The target is an anti-anti-sigma regulatory factor (an antagonist of an anti-sigma factor) from Gammaproteobacteria.

Target sequence: MNPGKILVAQSQGIYIVKFLGDVRLNLCSTLDQYTDQMFADEFFKTVIIDLTETDCIDSTCLGQLAKISILYKEKYGQLPTIVSTRDDVNRILTSMGFDQVFYIVNELVSKVEYLEELPEQTVSEEQMKKQVLQAHKLLMDMNENNRDAFQDLVKSLEEN

Starting nanobody, numbered sequentially along the chain: QVQLQESGGGLVQAGGSLRLSCAASGNNFSEMPIGWYRQAPGKEREFVAGIFLSYAGYADSVKGRFTISRDNAKNTVYLQMNSLKPEDTAVYYCAALDLLRIRTYWGQGTQVTVSS

Modelled complex:
């Protein structure tokens, strides 16, 4: 089983975040940390999420993408961009309502010459649970179909 | 693909106990949220309990009486049902959520009947 990878580039406040292969919850901590760094950059202008070489993406990582959209909309009042060309990935994005929180395009307007791999971070089971919970709460807040799909998972993870 | 098989159902008197098992085939079982659901005749299927990693959650109607647990070495999830009531009579299903494919897999169900 080949784990997925996250490749990034930044130039003049334009960030590209590219996902390769099977994107699983083990990458969500890495993505979350980079999201925080990206939005803390005083020169940040925009982010482009490149899913053109993504084979699968799990719902926890989709929740992290939803977080990026929320933060971007709060800061600029606009939607960020996803580049996606594969029919199976596009169907997942549309079924989850991502066409309402990203501009989804089928080709990259700008080329980036070099992408660096983000190192995967090891996280505790408790940290992983918190990330899964947060990600799915964000997906649930997007629409009622997502709420129906994930409310039982969220109930399972919430402690009294 | 994940295939789920429930077992351990049966007839039990009110106040009794029963342990259900959900055996899974397939990879990455330990990474999947697993839930127990039940459906009484003429009613909609309802959530009973769920487990992800070591964290568990319960419907209000079963809290304190039911316990969900997981044995990753055996690819099995258990539902320990104590202080059973006639209202617990239902077909019990396990379900696994594949977070990668965003798809739920269901077992065939096991009957639990609680007599007065």
């Amino acid at each position: 089983m080949n784990p997925g990878k996250i490749l990034v580039a930044q130039s003049q406040g334009i960030y590209i975040v590219k996902f390769l292969g099977d994107v699983r919850l083990n990458l969500c901590s890495t993505l979350d940390q980079y999201t925080d760094q990206m939005f803390a950059d005083e020169f940040f202008k925009t982010v482009i999420i490149d899913l053109t070489e993504t084979d699968c993406i799990d719902s926890t990582c989709l929740g992290q993408l939803a977080k990026i959209s929320i933060l971007y909309k709060e800061k600029y009042g606009q939607l960020p961009t996803i580049v996606s060309t594969r029919d199976d990935v596009n169907r997942i994005l549309t079924s989850m309502g991502f066409d309402q929180v990203f501009y989804i395009v089928n080709e990259l307007v700008s080329k980036v010459e070099y992408l660096e791999e983000l190192p995967e971070q090891t996280v505790s089971e408790e940290q992983m649970k918190k990330q899964v919970l947060q990600a799915h709460k964000l997906l649930m807040d997007m629409n009622e179909n997502n709420r129906d799909a994930f409310q039982d998972l969220v109930k399972s993870l919430e402690e009294n | 693909q994940v295939q789920l098989q429930e077992s351990g159902g049966g007839l039990v008197q009110a106040g009794g106990s029963l342990r259900l098992s959900c055996a899974a085939s397939g990879n990455n079982f330990s990474e999947m949220p697993i839930g127990w659901y039940r459906q009484a005749p003429g009613k909609e299927r309802e959530f009973v309990a769920g487990i992800f990693l070591s964290y568990a959650g319960y419907a209000d109607s079963v809290k304190g009486r039911f316990t969900i647990s997981r044995d990753n070495a055996k690819n099995t999830v258990y539902l320990q049902m104590n202080s059973l009531k006639p209202e617990d009579t239902a077909v019990y299903y396990c379900a696994a959520l594949d977070l990668l494919r965003i798809r739920t897999y269901w077992g065939q169900g096991t009957q639990v009947t609680v007599s007065s």

Every structure and every effect on binding described here is computed, not measured.

## Design 1

What happens when the nanobody takes G57Q in CDR2 and L99R in CDR3?

Result: Predicted binding is reduced, and the model cannot place the binder reliably. In the starting design, Gly57 grazes target Lys155 and Ser156, while Leu99 forms a backbone-to-backbone hydrogen bond with target Ser59. Either larger side chain might disturb the fit.

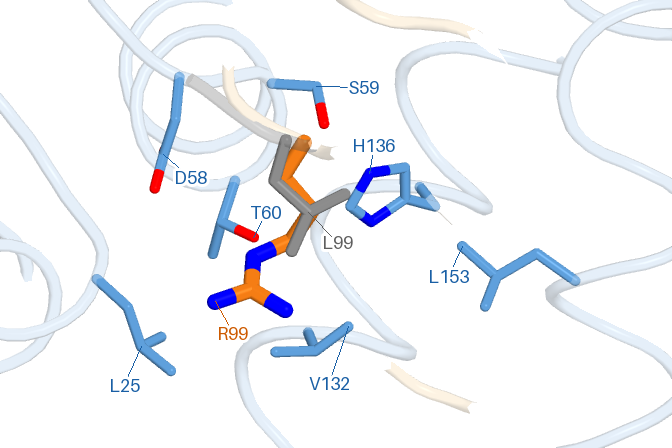
L99R near target Asp58, Ser59 and Thr60, with the old side chain gray, the new one orange and target residues blue. Each close-up shows one of several predicted models, with close polar atoms joined by dashes; a bond that most other predictions lack is treated as absent in the text.

## Design 2

How do Y55W and Y58E in CDR2 compare with the start?

Result: Predicted binding is essentially unchanged. Trp55 keeps tyrosine's packing against target Glu125 and Lys129 and adds Met128, Val132 and Leu157. However, binder Phe52 and Leu53 lose contacts, and Glu58 gives up a light touch on target Lys155. Gains and losses may cancel, and the start remains the current lead.

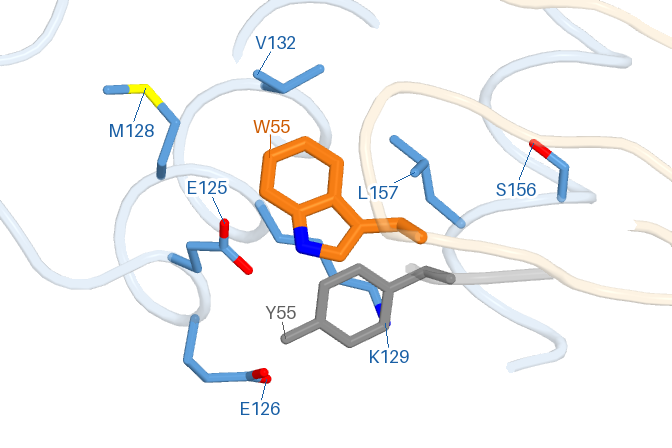
Y55W among target Glu125, Met128, Lys129, Val132 and Leu157.

## Design 3

What do E31Q in CDR1 and L99Q in CDR3 do?

Result: The modelled interface deteriorates, with no dependable binding arrangement. Glu31 had only brushed target Arg24. Both polar replacements for binder Leu99 have now accompanied a setback, hinting that a hydrophobic side chain suits it, though neither was tried alone.

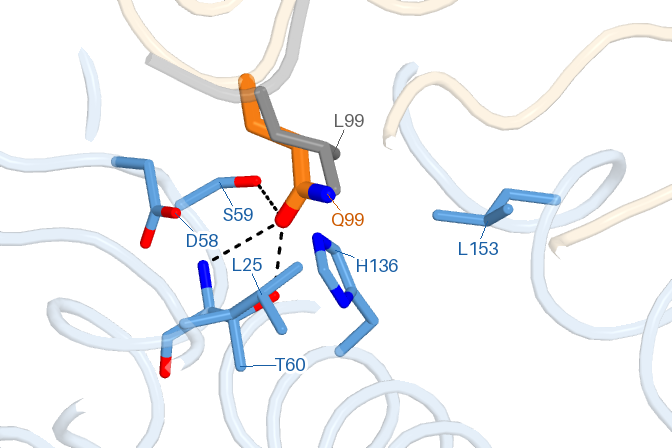
L99Q near target Leu25, Ser59 and Leu153.

## Design 4

What follows from the charged swaps L53E, L99R and L100R?

Result: Predicted affinity decreases, and the binder's position becomes uncertain. Leu53 had rested against target Glu125, where another glutamate could be repelled. Leu100 had packed against target Arg24, Cys56, Ile57 and Asp58, so an arginine there might meet a like charge too.

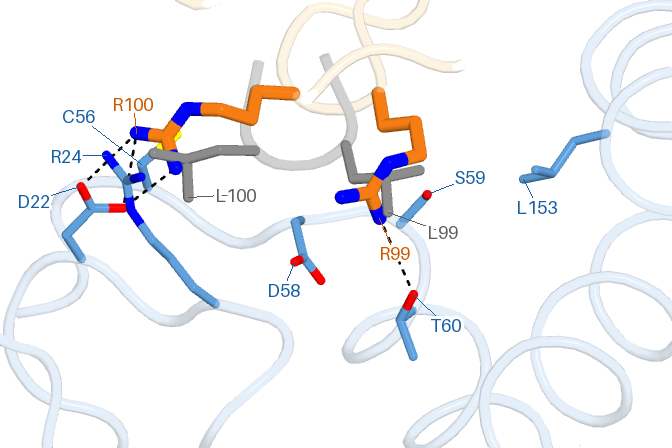
L100R and L99R near target Arg24, Cys56, Asp58 and Ser59.

## Design 5

How does CDR2 respond to G50Y and F52N?

Result: The pair is predicted to diminish binding and yields no trustworthy complex. Phe52 had covered the hydrophobic target residues Val132 and Leu157, a job for which asparagine is poorly suited. Tyr50 also adds bulk where glycine just reached target Ser156.

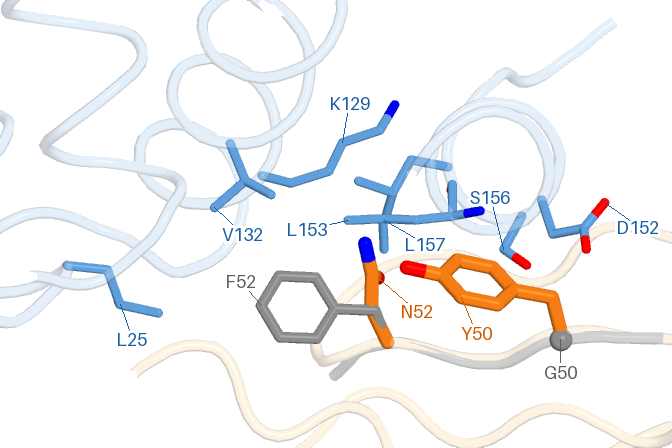
F52N and G50Y, laid onto the earlier design's pose, near target Val132, Ser156 and Leu157.

## Design 6

What does P33A in CDR1 do on its own?

Result: The modelled interface improves greatly, making this the current lead. Pro33 packed against target Leu153, which alanine scarcely reaches, while binder Tyr55 gains contact with target Leu157. The contacts hardly explain so large a gain; removing proline may let the backbone settle more favorably.

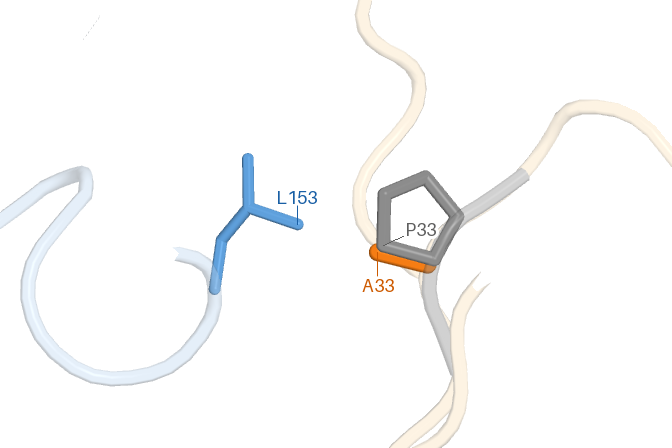
P33A beside target Leu153.

## Design 7

With Ala33 in place, what comes of F52S, G57Q and Y58D?

Result: Predicted binding is sharply reduced, and no convincing placement emerges. Serine removes the ring that lay against target Val132, Leu153 and Leu157. Gln57 adds bulk near target Ser156, and Asp58 puts a negative charge where the binder's backbone bonded to target Glu159. Any of these could contribute.

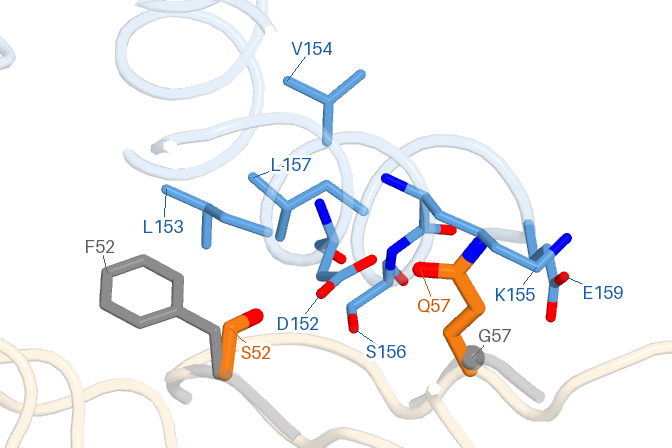
G57Q and F52S, laid onto the earlier design's pose, near target Leu153, Ser156 and Leu157.

## Design 8

How do three amides, N28Q, G50N and Y58N, fare together?

Result: Predicted affinity increases, and all three swaps enter the current lead. The longer Gln28 in CDR1 packs against target Arg24, which asparagine only skimmed. Asn50 hydrogen-bonds to target Ser156 and the backbone of Asp152, where glycine offered almost nothing. These gains plausibly outweigh position 58 losing its backbone bond to target Glu159 and binder Phe47 leaving target Lys155.

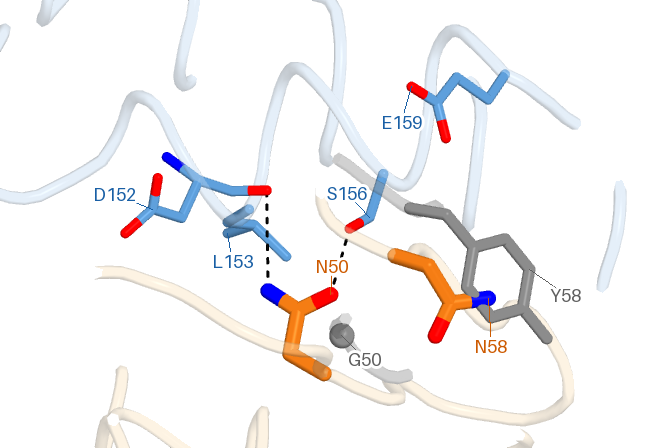
G50N and Y58N with target Asp152, Ser156 and Glu159.

## Design 9

What happens when A33F is added to this lead?

Result: The modelled interface deteriorates badly. Phe33 packs against target Leu153 and Leu157, more than alanine managed, but binder Asn50 loses its bond to the target Asp152 backbone. The ring and the asparagine may compete for space.

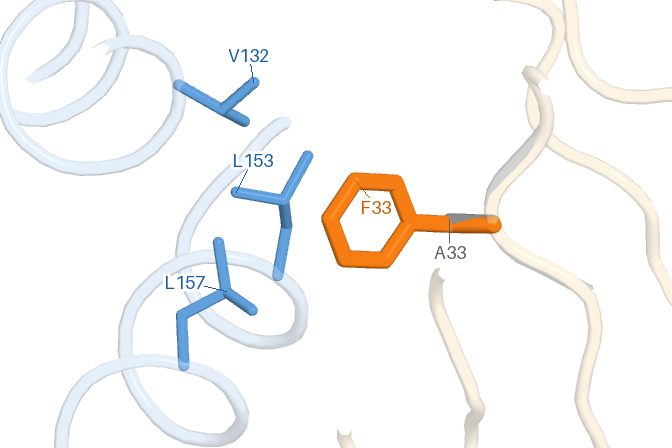
A33F with target Val132, Leu153 and Leu157.

## Design 10

What does the reversion N50G do, with Ala33 retained?

Result: Predicted affinity decreases steeply. The hydrogen bonds to target Asp152 and Ser156 vanish, and binder Leu53 comes away from target Glu125 and Met128, though a few other contacts form. This single swap shows that Asn50 matters to the prediction when position 33 is small.

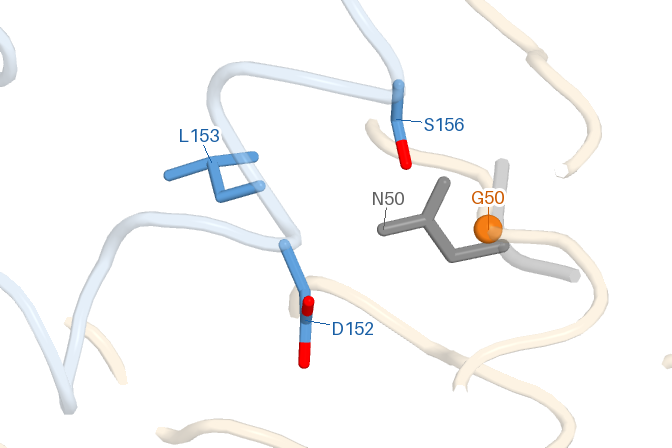
N50G near target Asp152, Leu153 and Ser156.

## Design 11

What is the effect of combining E31L, A33F and N58Y?

Result: The trio is predicted to diminish binding severely, leaving the docking unresolved. The replaced residues had only marginal contacts, with target Arg24, Leu153 and Glu159 respectively. Phe33 again shares the binder with Asn50, so crowding is one possible cause.

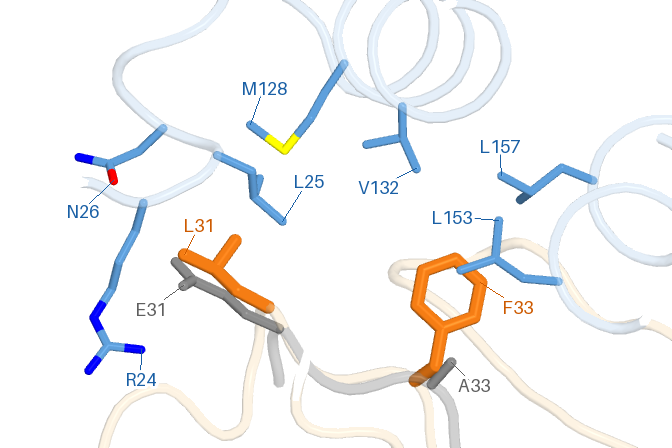
A33F and E31L near target Arg24, Leu153 and Leu157.

## Design 12

And A33F with N58Y, leaving Glu31 alone?

Result: Predicted binding is reduced relative to the current lead. Phe33 lies against target Asp152, Leu153 and Ser156, but binder Asn50 again loses its bond to the target Asp152 backbone. Tyr58 finds no stable partner, and binder Tyr55 leaves target Leu157.

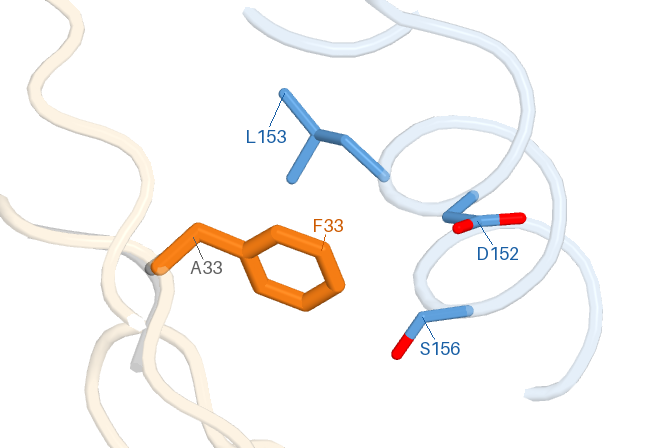
A33F against target Asp152, Leu153 and Ser156.

## Design 13

What happens when A33F and N50G are made together?

Result: Predicted binding is improved, and this becomes the current lead, although each swap alone was a large setback. Phe33 covers target Asp152, Leu153 and Ser156, including the residues Asn50 had bonded. Binder Tyr55 gains a hydrogen bond to the target Glu126 backbone, and Asn58 bonds through its own backbone to target Glu159. Positions 33 and 50 appear to share one space, which either the ring or the amide can fill.

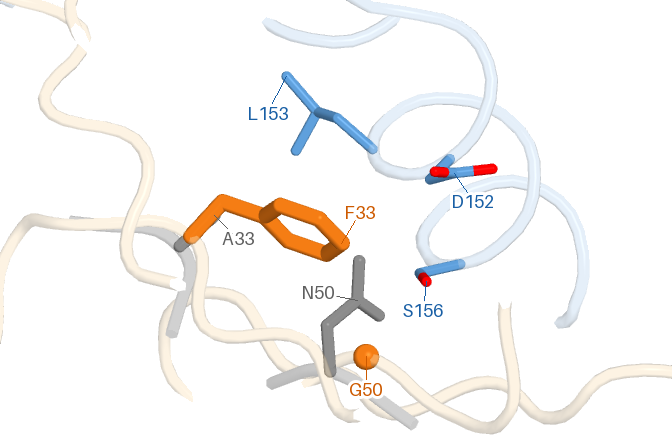
A33F and N50G with target Asp152, Leu153 and Ser156.

## Design 14

How does L53N in CDR2 affect the Phe33 and Gly50 lead?

Result: Predicted affinity decreases. Leu53 packed against target Glu125 and Met128, whereas the polar Asn53 holds no lasting contact. Binder Tyr55 also trades a bond to target Glu126 for one to the Glu125 backbone. Nonpolar packing here probably helps seat the loop.

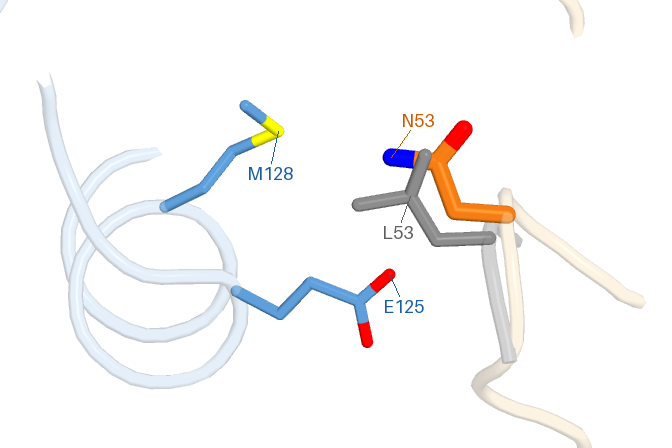
L53N near target Glu125 and Met128.

## Design 15

What about A56N, further along the same loop?

Result: The modelled interface deteriorates. Position 56 keeps its backbone hydrogen bond to target Asn160, so the amide adds no new contact, while binder Leu53 loses its packing on target Glu125. The larger side chain may shift the loop.

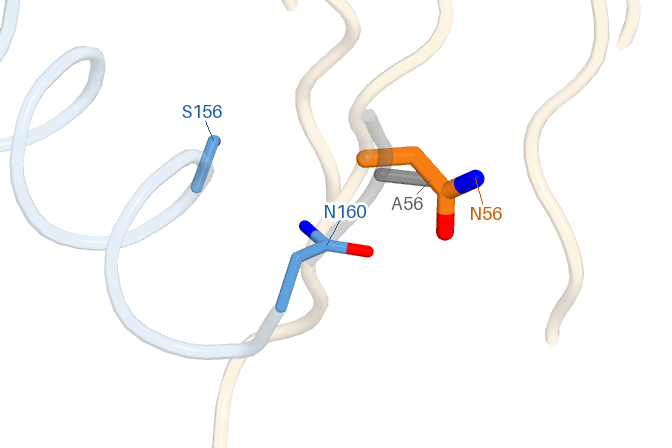
A56N near target Ser156 and Asn160.

## Design 16

What do Y55F in CDR2 and L100G in CDR3 change?

Result: These swaps are predicted to diminish binding. Lacking the hydroxyl, Phe55 still packs against target Glu125, Lys129 and Leu157 but loses the hydrogen bonds to Glu126 and the contact with Asn160. Gly100 only skims the target patch of Arg24, Cys56 and Asp58 that leucine covered. The two losses cannot be weighed separately.

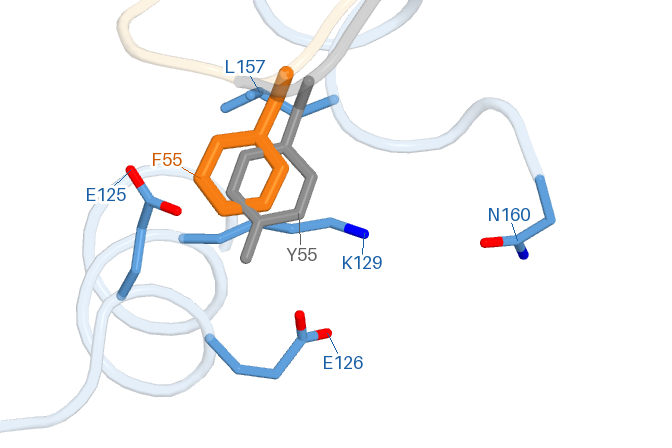
Y55F with target Glu125, Glu126, Lys129 and Leu157.

## Design 17

How do F33M, Y55R and L100M compare with the current lead?

Result: Predicted binding is greatly reduced. Arg55 forms a salt bridge with target Glu126 but gives up packing on Glu125 and Asn160. Met33 reaches target His136 and Leu153 while leaving Asp152 and Ser156, and Met100 packs much as leucine did. Binder Ala56 and Asn58 lose their backbone bonds to the target's C-terminal end. The salt bridge apparently cannot offset these losses.

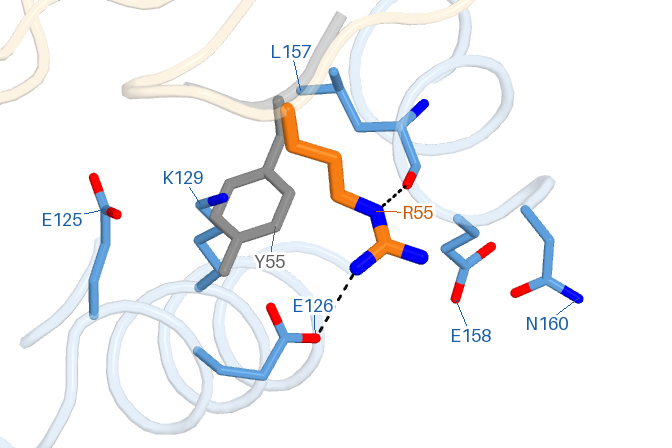
Y55R with target Glu126, Lys129 and Leu157.

## The best design and what the target favors

Design 13 is the best overall, with a confidently modelled interface and far better predicted binding than the start. Its net swaps are N28Q, P33F and Y58N.

Final sequence: QVQLQESGGGLVQAGGSLRLSCAASGNQFSEMFIGWYRQAPGKEREFVAGIFLSYAGNADSVKGRFTISRDNAKNTVYLQMNSLKPEDTAVYYCAALDLLRIRTYWGQGTQVTVSS

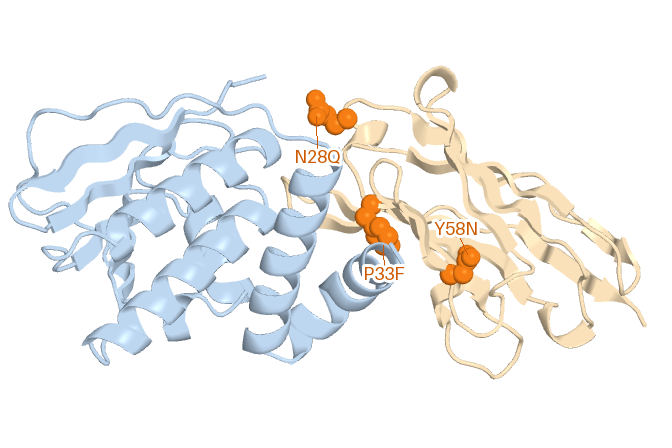
The final complex, with the target pale blue, the binder pale orange and side chains that differ from the start as orange spheres.

The predictions favor filling the space beside target Asp152, Leu153 and Ser156 from either binder position 33 or 50. Phe33 with Gly50 does best, followed by Ala33 with Asn50. Phe33 with Asn50 is a combination to avoid, and Ala33 with Gly50, though better than the original proline, seems to leave the space underused.

In CDR2, they favor a nonpolar Leu53 against target Glu125 and Met128 and a small Ala56, both supported by single swaps. Evidence from combined swaps points to a hydrophobic ring at 52, over target Val132, Leu153 and Leu157, and an aromatic at 55, where tyrosine both packs and hydrogen-bonds to target Glu126.

In CDR3, the predictions lean toward keeping Leu99 at target Ser59 and Leu100 against target Arg24, Cys56 and Asp58. Polar or charged replacements at binder positions 52, 99 and 100 appear only in designs that fare worse, though always with other swaps.

Around this core, the favored model has binder Gln28 hydrogen-bonded to target Arg24, Ser54 to target Glu125 and framework Tyr37 to target Asp152, while framework Asp60 forms a salt bridge with target Lys155. Overall, the predictions favor well-fitted nonpolar and aromatic side chains, supported by hydrogen bonds, over added charge or bulk that crowds a neighbor.